# Reading a Binder Interface: Which Side Chains Suit This Response Regulator?

Target, a response regulator from Bacteroidota (possibly one domain of it): MKPQIIKEFSILLVEDDSVANYLATHKLNHLGIENVSCVENGLDALTYIENNTCPDIIFLDINMPIMDGFEFLAEKEANNMCPDSKVVIVTSSLRPCDREKSNEFTSVVDFLEKPLSYPKIEDILLKISLNRVA

Starting design, a 91-residue minibinder: SNPMADFLRDLEEARDFLLKNPDEAEKARKLAKKAVDSVEAKMGPEDPNVKMIVRVFDTGRAELASEGLSPFEQVLLLIEQLIGYAEQVLQ

The two are predicted to dock like this:
Amino acid sequence: MKPQIIKEFSILLVEDDSVANYLATHKLNHLGIENVSCVENGLDALTYIENNTCPDIIFLDINMPIMDGFEFLAEKEANNMCPDSKVVIVTSSLRPCDREKSNEFTSVVDFLEKPLSYPKIEDILLKISLNRVA
Amino acid sequence: SNPMADFLRDLEEARDFLLKNPDEAEKARKLAKKAVDSVEAKMGPEDPNVKMIVRVFDTGRAELASEGLSPFEQVLLLIEQLIGYAEQVLQ
């Protein structure tokens, strides 16, 4: 029996590039996940999680205007917002200091390099699905 | 005379060609590129939807090429990404 991705996941993409958001959403939809929302900076992400049902998974870019990804995480954790949401950081470069800083946040379950390719999306969604089923 | 509807139709024709001719993915990609060029010419390069379409074509193609997919899968998924955007605009 093969492990399966939970198709009912609600996903928030926090990414300032609208093309990247569109392509990632389309890939998620192709994998059968329809509950996908996008915001383009950390402040809009805070507003989203304050005013909506908590997403199951947040894909979070670090480098964004207005409020970067680490600033978003600091506010989210300081205010105990959506504590059960799993955060996957997605970045254009794998700097060791960013990986070390990401480990300071208990919600962060992985740290990935862009782009969100089909194999990366499948792998992380399976990982999270397996943890959820237990 | 709706350029976005013409674009969608051209893309659906490119997809139909690819499905009937899976060995000819490069021809299907060229048909999709021709559709992108045509909608750009009709609506102008500064139109926000045209800018998005051009970036979806270029960025989507580059990402799909890096994922270990067959040429058929790369072009089919690229065409479907473009169709999805055109449908979103036409809603």

Response regulators are bacterial signalling proteins, typically switched by phosphorylation of an aspartate. The site here combines helical target residues Ser18, Val19, Tyr22, Leu23, His26, Lys27, His30, Tyr118 and Pro119 with loop residues Asp17, Pro115, Leu116 and Ser117. It offers greasy and aromatic surface, one acid (Asp17) and one base (Lys27).

The binder meets it with helices 3 and 4. On helix 3, Met52, Arg55, Val56 and Thr59 lie along target Val19, Tyr22 and Leu23, with Arg55 also salt-bridged to Asp17. Glu63 and Glu67, the latter in the loop just after, both pair with Lys27, and Leu64 meets Tyr118. On helix 4, Leu77, Glu80, Gln81 and Tyr85 face His30, Tyr118, His26, Leu23 and Tyr22.

All structures and outcomes here are computed, not measured: each verdict reflects how a structure prediction model rates that variant's interface. Each mutant is compared with the running best, which at first is the starting design.

## Mutant 1: positions 55 and 88

Q: Arg55 holds a salt bridge with target Asp17 and rests on Val19; Gln88, on helix 4, only grazes Tyr22. Would swapping the running best for the Arg55 to His, Gln88 to Trp variant improve our hit against the target?

A: No, a large predicted setback; the running best stays. The model finds no reliable placement for this mutant, so there are no new contacts to read. Histidine is a weaker positive partner for Asp17 than arginine, which may contribute, but the two swaps are not separated.

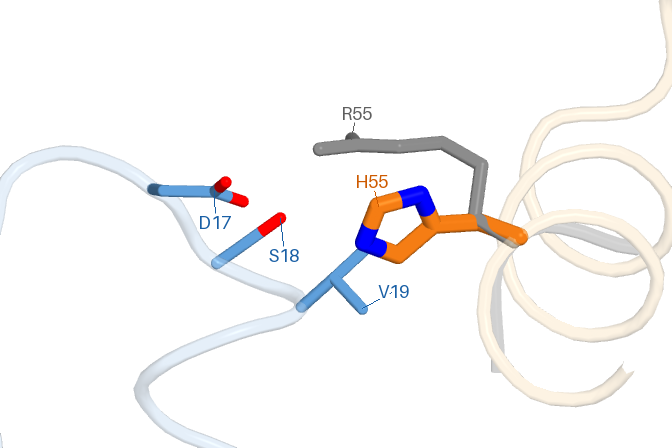
Close-up of Arg55 to His, laid onto the earlier design's pose, near target Asp17, Ser18 and Val19; old side chain gray, new one orange, target residues blue. These views use one predicted model apiece and draw its polar contacts as dashes; some don't hold up in repeat predictions, and the text doesn't count them.

## Mutant 2: positions 55 and 60

Q: Arg55 again starts with its Asp17 salt bridge and Val19 contact, while Gly60, also on helix 3, lightly touches Leu23. How does Arg55 to Ile with Gly60 to Phe change affinity for the target?

A: It probably lowers it, by a lot, and the pair is dropped. Once more the predicted pose is too uncertain to give contacts. Isoleucine has no charge to offer Asp17, and phenylalanine is far bulkier than glycine; either could hurt.

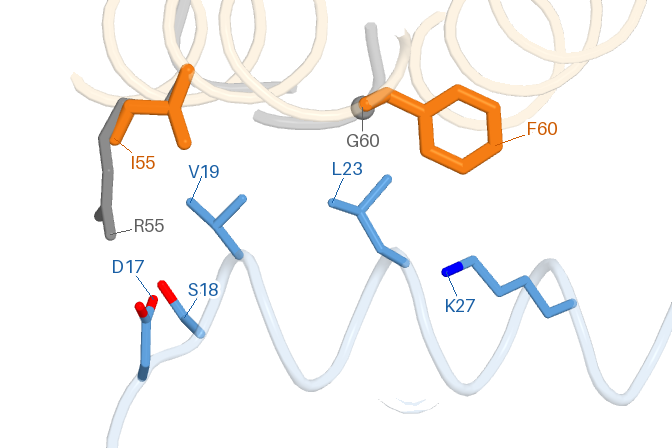
Close-up of Arg55 to Ile and Gly60 to Phe, laid onto the earlier design's pose, with target Asp17, Ser18, Val19, Leu23 and Lys27.

## Mutant 3: position 55 alone

Q: Now a single swap at the residue that pairs with Asp17 and leans on Val19. Is binding better after Arg55 to Tyr, or not?

A: Not; it is predicted to be much worse, and the running best is unchanged. The model cannot place this mutant with confidence either. With nothing else altered, the loss belongs to this swap. Tyrosine has size but no positive charge, so the missing salt bridge is the likely reason.

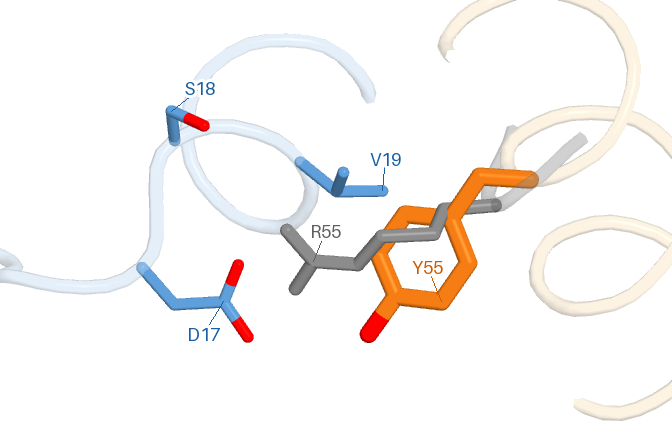
Close-up of Arg55 to Tyr beside target Asp17, Ser18 and Val19.

## Mutant 4: position 77 alone

Q: Leu77, on helix 4, packs against target His30 and Tyr118. Does the Leu77 to Asp variant represent an improvement in binding to the target?

A: Yes, a plain improvement is predicted, and Asp77 joins the running best. Asp77 hydrogen-bonds to His26 and Tyr118 and still packs on Tyr118. The His30 contact goes, as does the hydrogen bond from Glu80's backbone to His26. Probably a short acid suits these polar aromatic neighbours better than a greasy leucine.

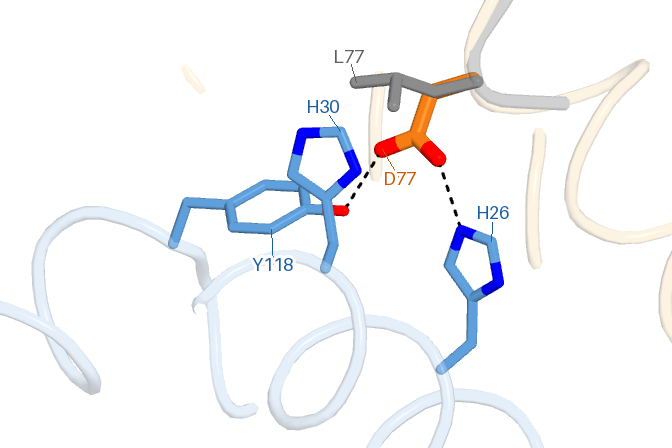
Close-up of Leu77 to Asp with target His26, His30 and Tyr118.

## Mutant 5: positions 63 and 81

Q: Glu63 forms a salt bridge with target Lys27 and touches Pro115. Gln81 packs on Leu23 and His26, and its backbone hydrogen-bonds to Tyr22. If we introduced Glu63 to Arg and Gln81 to Ile, should we expect the binder to improve?

A: No, expect a steep decline; neither swap is kept. Arg63 still meets Pro115 but loses the salt bridge. Ile81 keeps its contacts and adds packing on Tyr22, while Val56 lets go of Tyr22. Putting a positive charge where Lys27 had a negative partner is the likelier fault, though the pair is not separated.

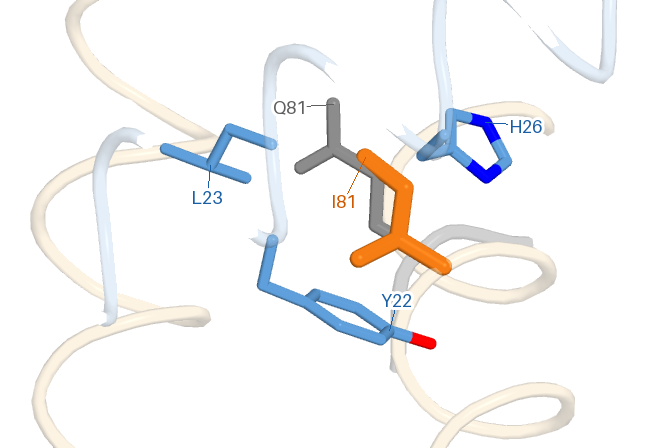
Close-up of Gln81 to Ile with target Tyr22, Leu23 and His26.

## Mutant 6: positions 67 and 88

Q: Glu67 salt-bridges Lys27, packs on Ser117 and Tyr118, and its side chain hydrogen-bonds to Tyr118's backbone. Gln88 just brushes Tyr22. Would swapping the running best for the Glu67 to Lys, Gln88 to Met variant improve our hit against the target?

A: No, the prediction is a severe setback, and the running best holds. No trustworthy pose emerges. Lys67 would bring a positive charge towards Lys27, a plausible cause, though Met88 could also play a part.

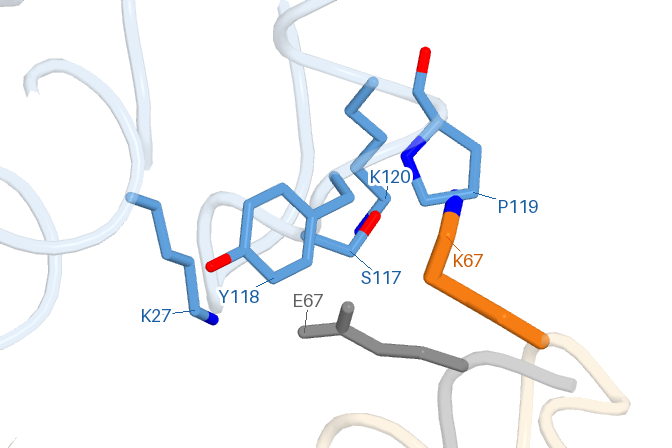
Close-up of Glu67 to Lys, laid onto the earlier design's pose, with target Lys27, Ser117, Tyr118, Pro119 and Lys120.

## Mutant 7: positions 60 and 64

Q: Both residues touch the target only lightly in the running best: Gly60 at Leu23, Leu64 at Tyr118. How does Gly60 to Asp with Leu64 to Val change affinity for the target?

A: It probably lowers it sharply, so the pair is rejected. The mutant's pose is unreliable. Such faint starting contacts do not explain so large a drop; a charged aspartate near greasy Leu23 is one possible culprit.

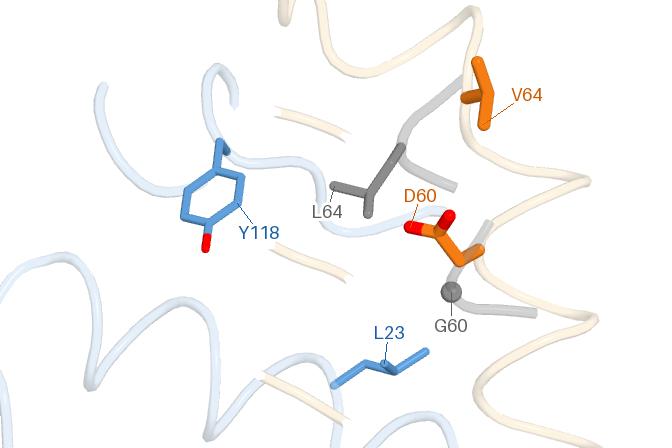
Close-up of Leu64 to Val and Gly60 to Asp with target Leu23 and Tyr118.

## Mutant 8: positions 55 and 67

Q: Arg55 pairs with Asp17 and packs on Val19. Glu67 pairs with Lys27, packs on Ser117 and Tyr118, and hydrogen-bonds to Tyr118's backbone. Is binding better after Arg55 to Glu and Glu67 to Arg, or not?

A: Not; it is much worse by prediction, and nothing is carried forward. The model offers no dependable pose. Both swaps reverse a charge, setting like against like at Asp17 and at Lys27, which probably explains the loss without saying which matters more.

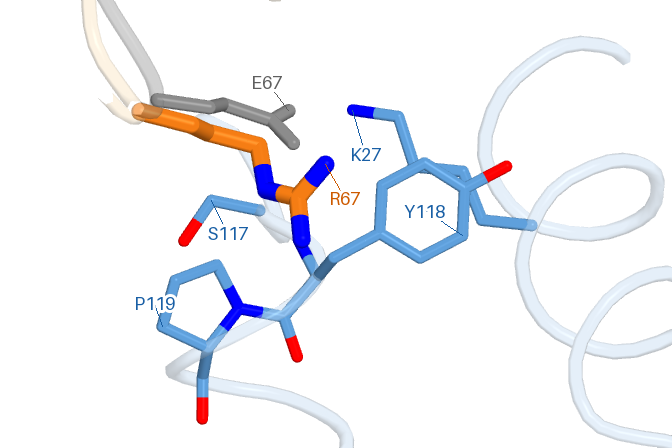
Close-up of Glu67 to Arg, laid onto the earlier design's pose, with target Lys27, Ser117, Tyr118 and Pro119.

## Mutant 9: positions 52 and 80

Q: Met52, on helix 3, packs on Val19 and Tyr22. Glu80, on helix 4, now merely grazes His26. Does the Met52 to Phe, Glu80 to Asp variant represent an improvement in binding to the target?

A: Yes, a plain predicted improvement, and both swaps enter the running best. Phe52 keeps Val19 and Tyr22 and adds Ser18, while Asp80 still only skims His26. A broad aromatic ring plausibly suits this patch, but the swaps arrived together, so the credit stays shared.

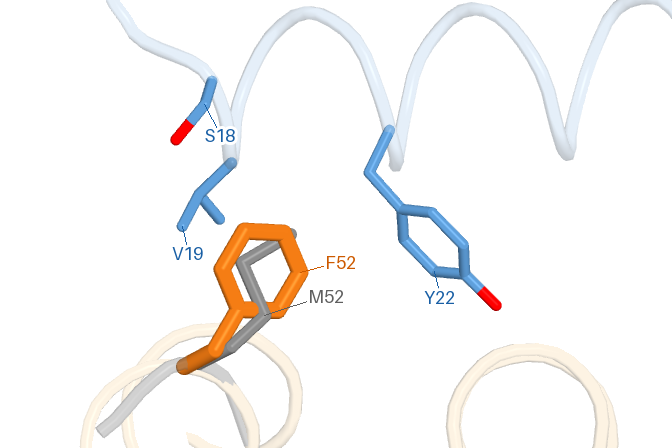
Close-up of Met52 to Phe with target Ser18, Val19 and Tyr22.

## Mutant 10: positions 55 and 63

Q: Arg55 bridges to Asp17 and packs on Val19; Glu63 bridges to Lys27 and touches Pro115. If we introduced Arg55 to Gly and Glu63 to Trp, should we expect the binder to improve?

A: No, expect a large decline; the running best remains. Gly55 scarcely reaches Val19. Trp63 gains Ala20 and Leu23 and keeps Pro115, but Leu64 loses Tyr118. Two salt bridges vanish together, and the added greasy contact apparently does not repay them.

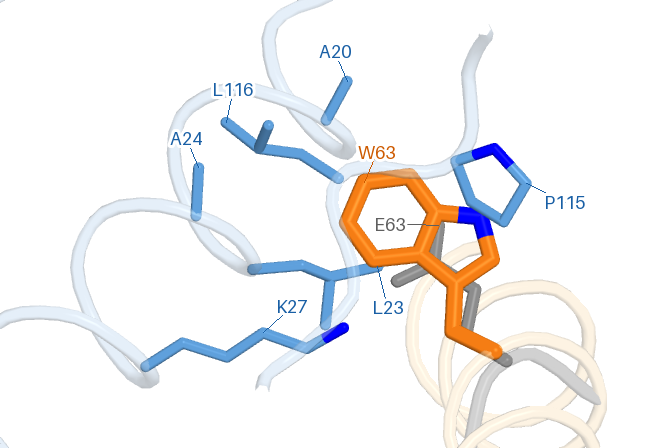
Close-up of Glu63 to Trp with target Ala20, Leu23, Ala24, Lys27, Pro115 and Leu116.

## Mutant 11: position 67 alone

Q: Glu67 holds Lys27 by a salt bridge, hydrogen-bonds to Tyr118's backbone and packs on Ser117, Tyr118 and Pro119. Would swapping the running best for the Glu67 to Leu variant improve our hit against the target?

A: No, a major setback is predicted, and Glu67 stays. The pose is too uncertain to list contacts. This swap stands alone, so the loss is its own: leucine is about as long as glutamate's neighbours need, but it can form neither the salt bridge nor the hydrogen bond, the likely reason.

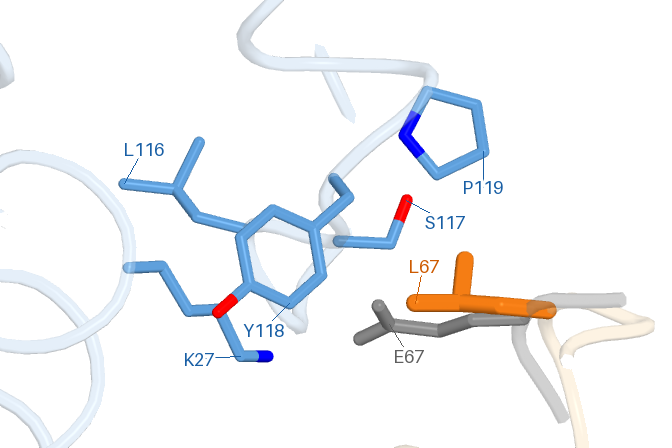
Close-up of Glu67 to Leu, laid onto the earlier design's pose, with target Lys27, Leu116, Ser117, Tyr118 and Pro119.

## Mutant 12: positions 84 and 88

Q: Gly84 and Gln88, both on helix 4, each lightly touch Tyr22. How does Gly84 to Leu with Gln88 to Leu change affinity for the target?

A: It probably lowers it greatly, and neither swap is kept. Both leucines still only brush Tyr22, and Gln81 loses its packing on Leu23. These small contact changes do not account for the size of the drop.

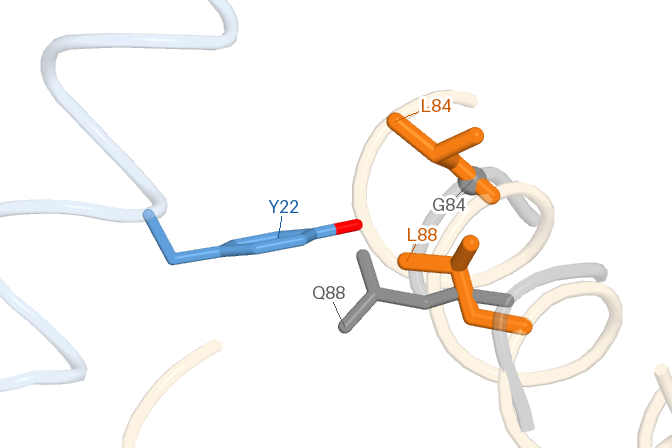
Close-up of Gly84 to Leu and Gln88 to Leu with target Tyr22.

## Mutant 13: positions 80 and 85

Q: Asp80 skims His26. Tyr85 packs on Tyr22 and hydrogen-bonds to it through its backbone. Is binding better after Asp80 to Ser and Tyr85 to Ala, or not?

A: Not; it is predicted to be plainly worse, so the running best stands. Ser80 gains a hydrogen bond to His26, and Ala85 keeps both links to Tyr22, but Phe52 loses Ser18. Alanine offers Tyr22 much less surface than tyrosine, a probable but unisolated cause.

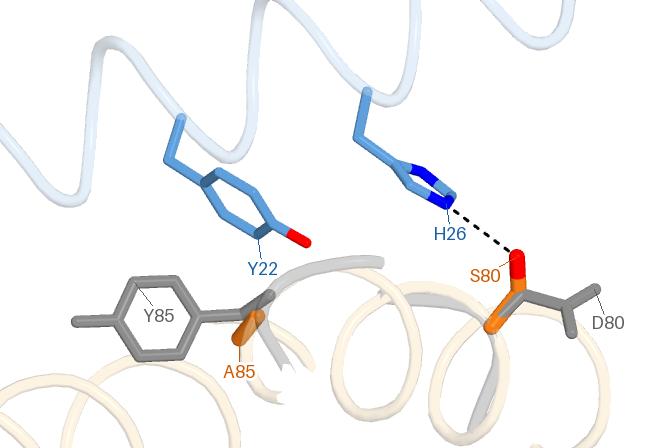
Close-up of Tyr85 to Ala and Asp80 to Ser with target Tyr22 and His26.

## Mutant 14: positions 67 and 81

Q: Glu67 has its Lys27 salt bridge, its hydrogen bond to Tyr118's backbone, and packing on Ser117, Tyr118 and Pro119. Gln81 packs on Leu23 and His26, with a backbone hydrogen bond to Tyr22. Does the Glu67 to Thr, Gln81 to His variant represent an improvement in binding to the target?

A: No, a steep regression is predicted, and the pair is discarded. Thr67 barely reaches Tyr118 and Pro119. His81 keeps its contacts and adds a hydrogen bond to His26, while Asp77 loses its own. The short, uncharged threonine probably does much of the harm, although His81 is not cleared.

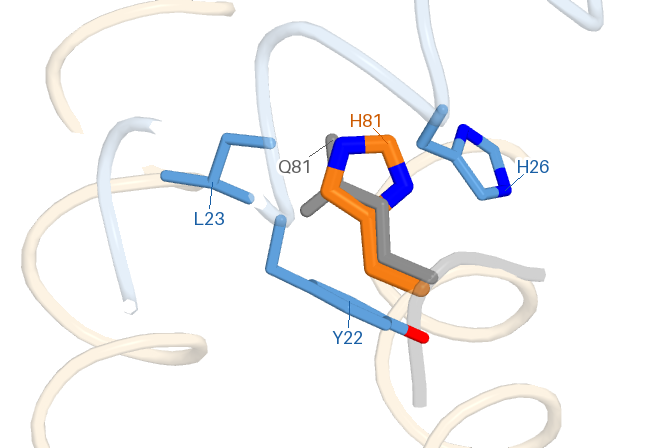
Close-up of Gln81 to His with target Tyr22, Leu23 and His26.

## Mutant 15: position 56 alone

Q: Val56, on helix 3, packs on Tyr22. If we introduced Val56 to Ile, should we expect the binder to improve?

A: No, expect no meaningful change; the running best keeps valine. Ile56 packs on Tyr22 just as before. The two side chains are similarly greasy and close in size, which fits the level prediction.

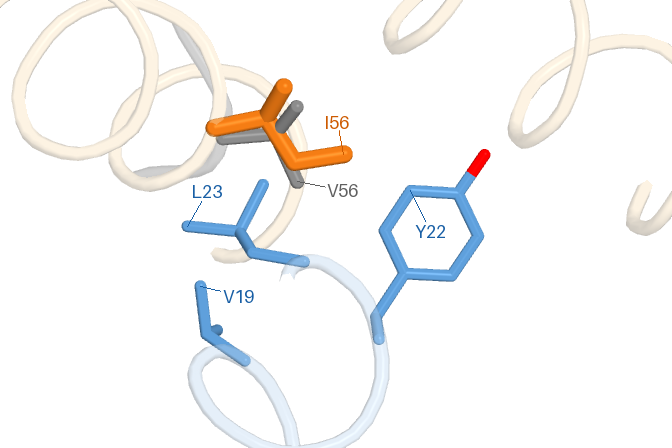
Close-up of Val56 to Ile with target Val19, Tyr22 and Leu23.

## Mutant 16: positions 81 and 85

Q: Gln81 packs on Leu23 and His26, Tyr85 packs on Tyr22, and both hydrogen-bond to Tyr22 through their backbones. Would swapping the running best for the Gln81 to Met, Tyr85 to Phe variant improve our hit against the target?

A: Yes, a plain improvement by prediction, and both swaps are carried forward. Met81 and Phe85 keep every listed contact, including the backbone hydrogen bonds. Since both are greasier than what they replace, they may suit Leu23 and Tyr22 better, but their shares cannot be separated.

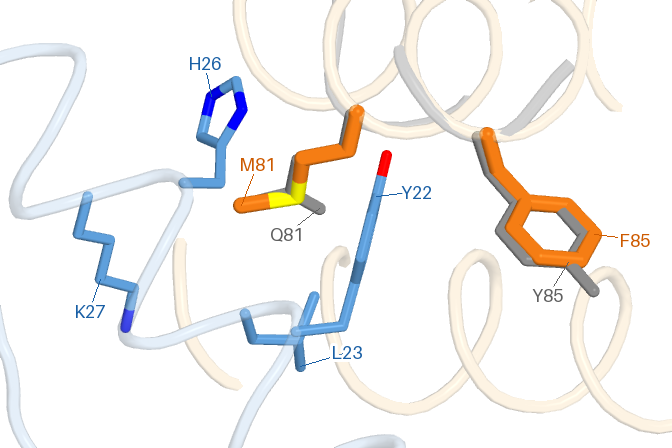
Close-up of Gln81 to Met and Tyr85 to Phe with target Tyr22, Leu23, His26 and Lys27.

## Mutant 17: position 59 alone

Q: Thr59, on helix 3, packs on Leu23. How does Thr59 to Arg change affinity for the target?

A: It probably leaves it about unchanged, so threonine stays in the running best. Arg59 forms a salt bridge with Asp17 and packs on Val19, but Arg55 loses its own bridge to Asp17. One salt bridge seems simply to replace another.

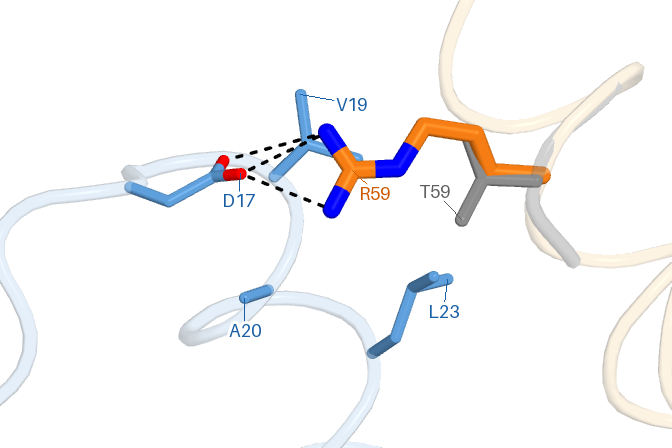
Close-up of Thr59 to Arg with target Asp17, Val19, Ala20 and Leu23.

## Mutant 18: positions 52 and 55

Q: Phe52 packs on Ser18, Val19 and Tyr22; Arg55 salt-bridges Asp17 and packs on Val19. Is binding better after Phe52 to Trp and Arg55 to Glu, or not?

A: Not; it is plainly worse by prediction, and the running best is retained. Trp52 keeps all three contacts. Glu55 still packs on Val19 but sets a negative charge near Asp17, and Phe85 loses Tyr22. The clash of like charges is the likelier reason, though the swaps came together.

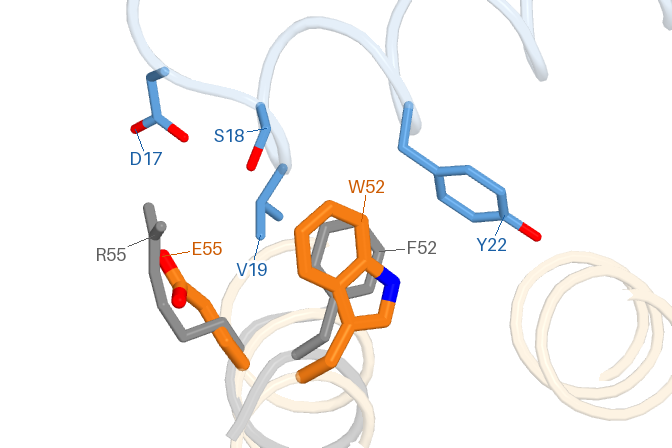
Close-up of Phe52 to Trp and Arg55 to Glu with target Asp17, Ser18, Val19 and Tyr22.

## The overall best

The overall best is the mutant 16 design, with Phe52, Asp77, Asp80, Met81 and Phe85. It is predicted to bind far better than the starting design, with a confident modelled interface. Real binding remains unknown.

Final design: SNPMADFLRDLEEARDFLLKNPDEAEKARKLAKKAVDSVEAKMGPEDPNVKFIVRVFDTGRAELASEGLSPFEQVLDLIDMLIGFAEQVLQ

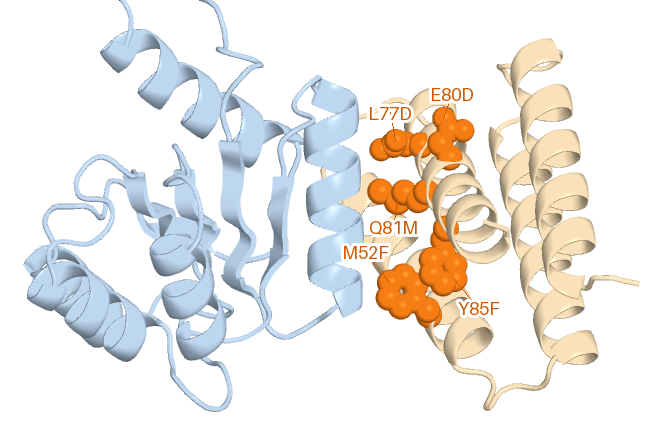
The whole final complex, target pale blue and binder pale orange, with side chains that differ from the start as orange spheres.

## What this target wants from a binder

The predictions favor matching charge first. Position 55 wants arginine facing Asp17: tyrosine alone costs a great deal, and every other replacement sits in a losing mutant. Position 67 wants glutamate, which reaches both Lys27 and Tyr118's backbone; leucine alone is heavily penalized. Glutamate at 63 also pairs with Lys27, but its replacements were tested only alongside other swaps.

Next comes greasy and aromatic surface. Phenylalanine at 52 and 85 and methionine at 81 look favorable around Val19, Tyr22 and Leu23, though each arrived with a partner swap. Position 56 accepts valine or isoleucine, and 59 accepts threonine or arginine. Position 77 is the exception to greasiness: aspartate, tested alone, beats leucine beside His26 and Tyr118.

What to avoid is reversed or missing charge opposite Asp17 and Lys27. Changes at Gly60, Leu64, Gly84 and Gln88 also appear only in losing mutants, always in pairs, so caution there is sensible but not proven.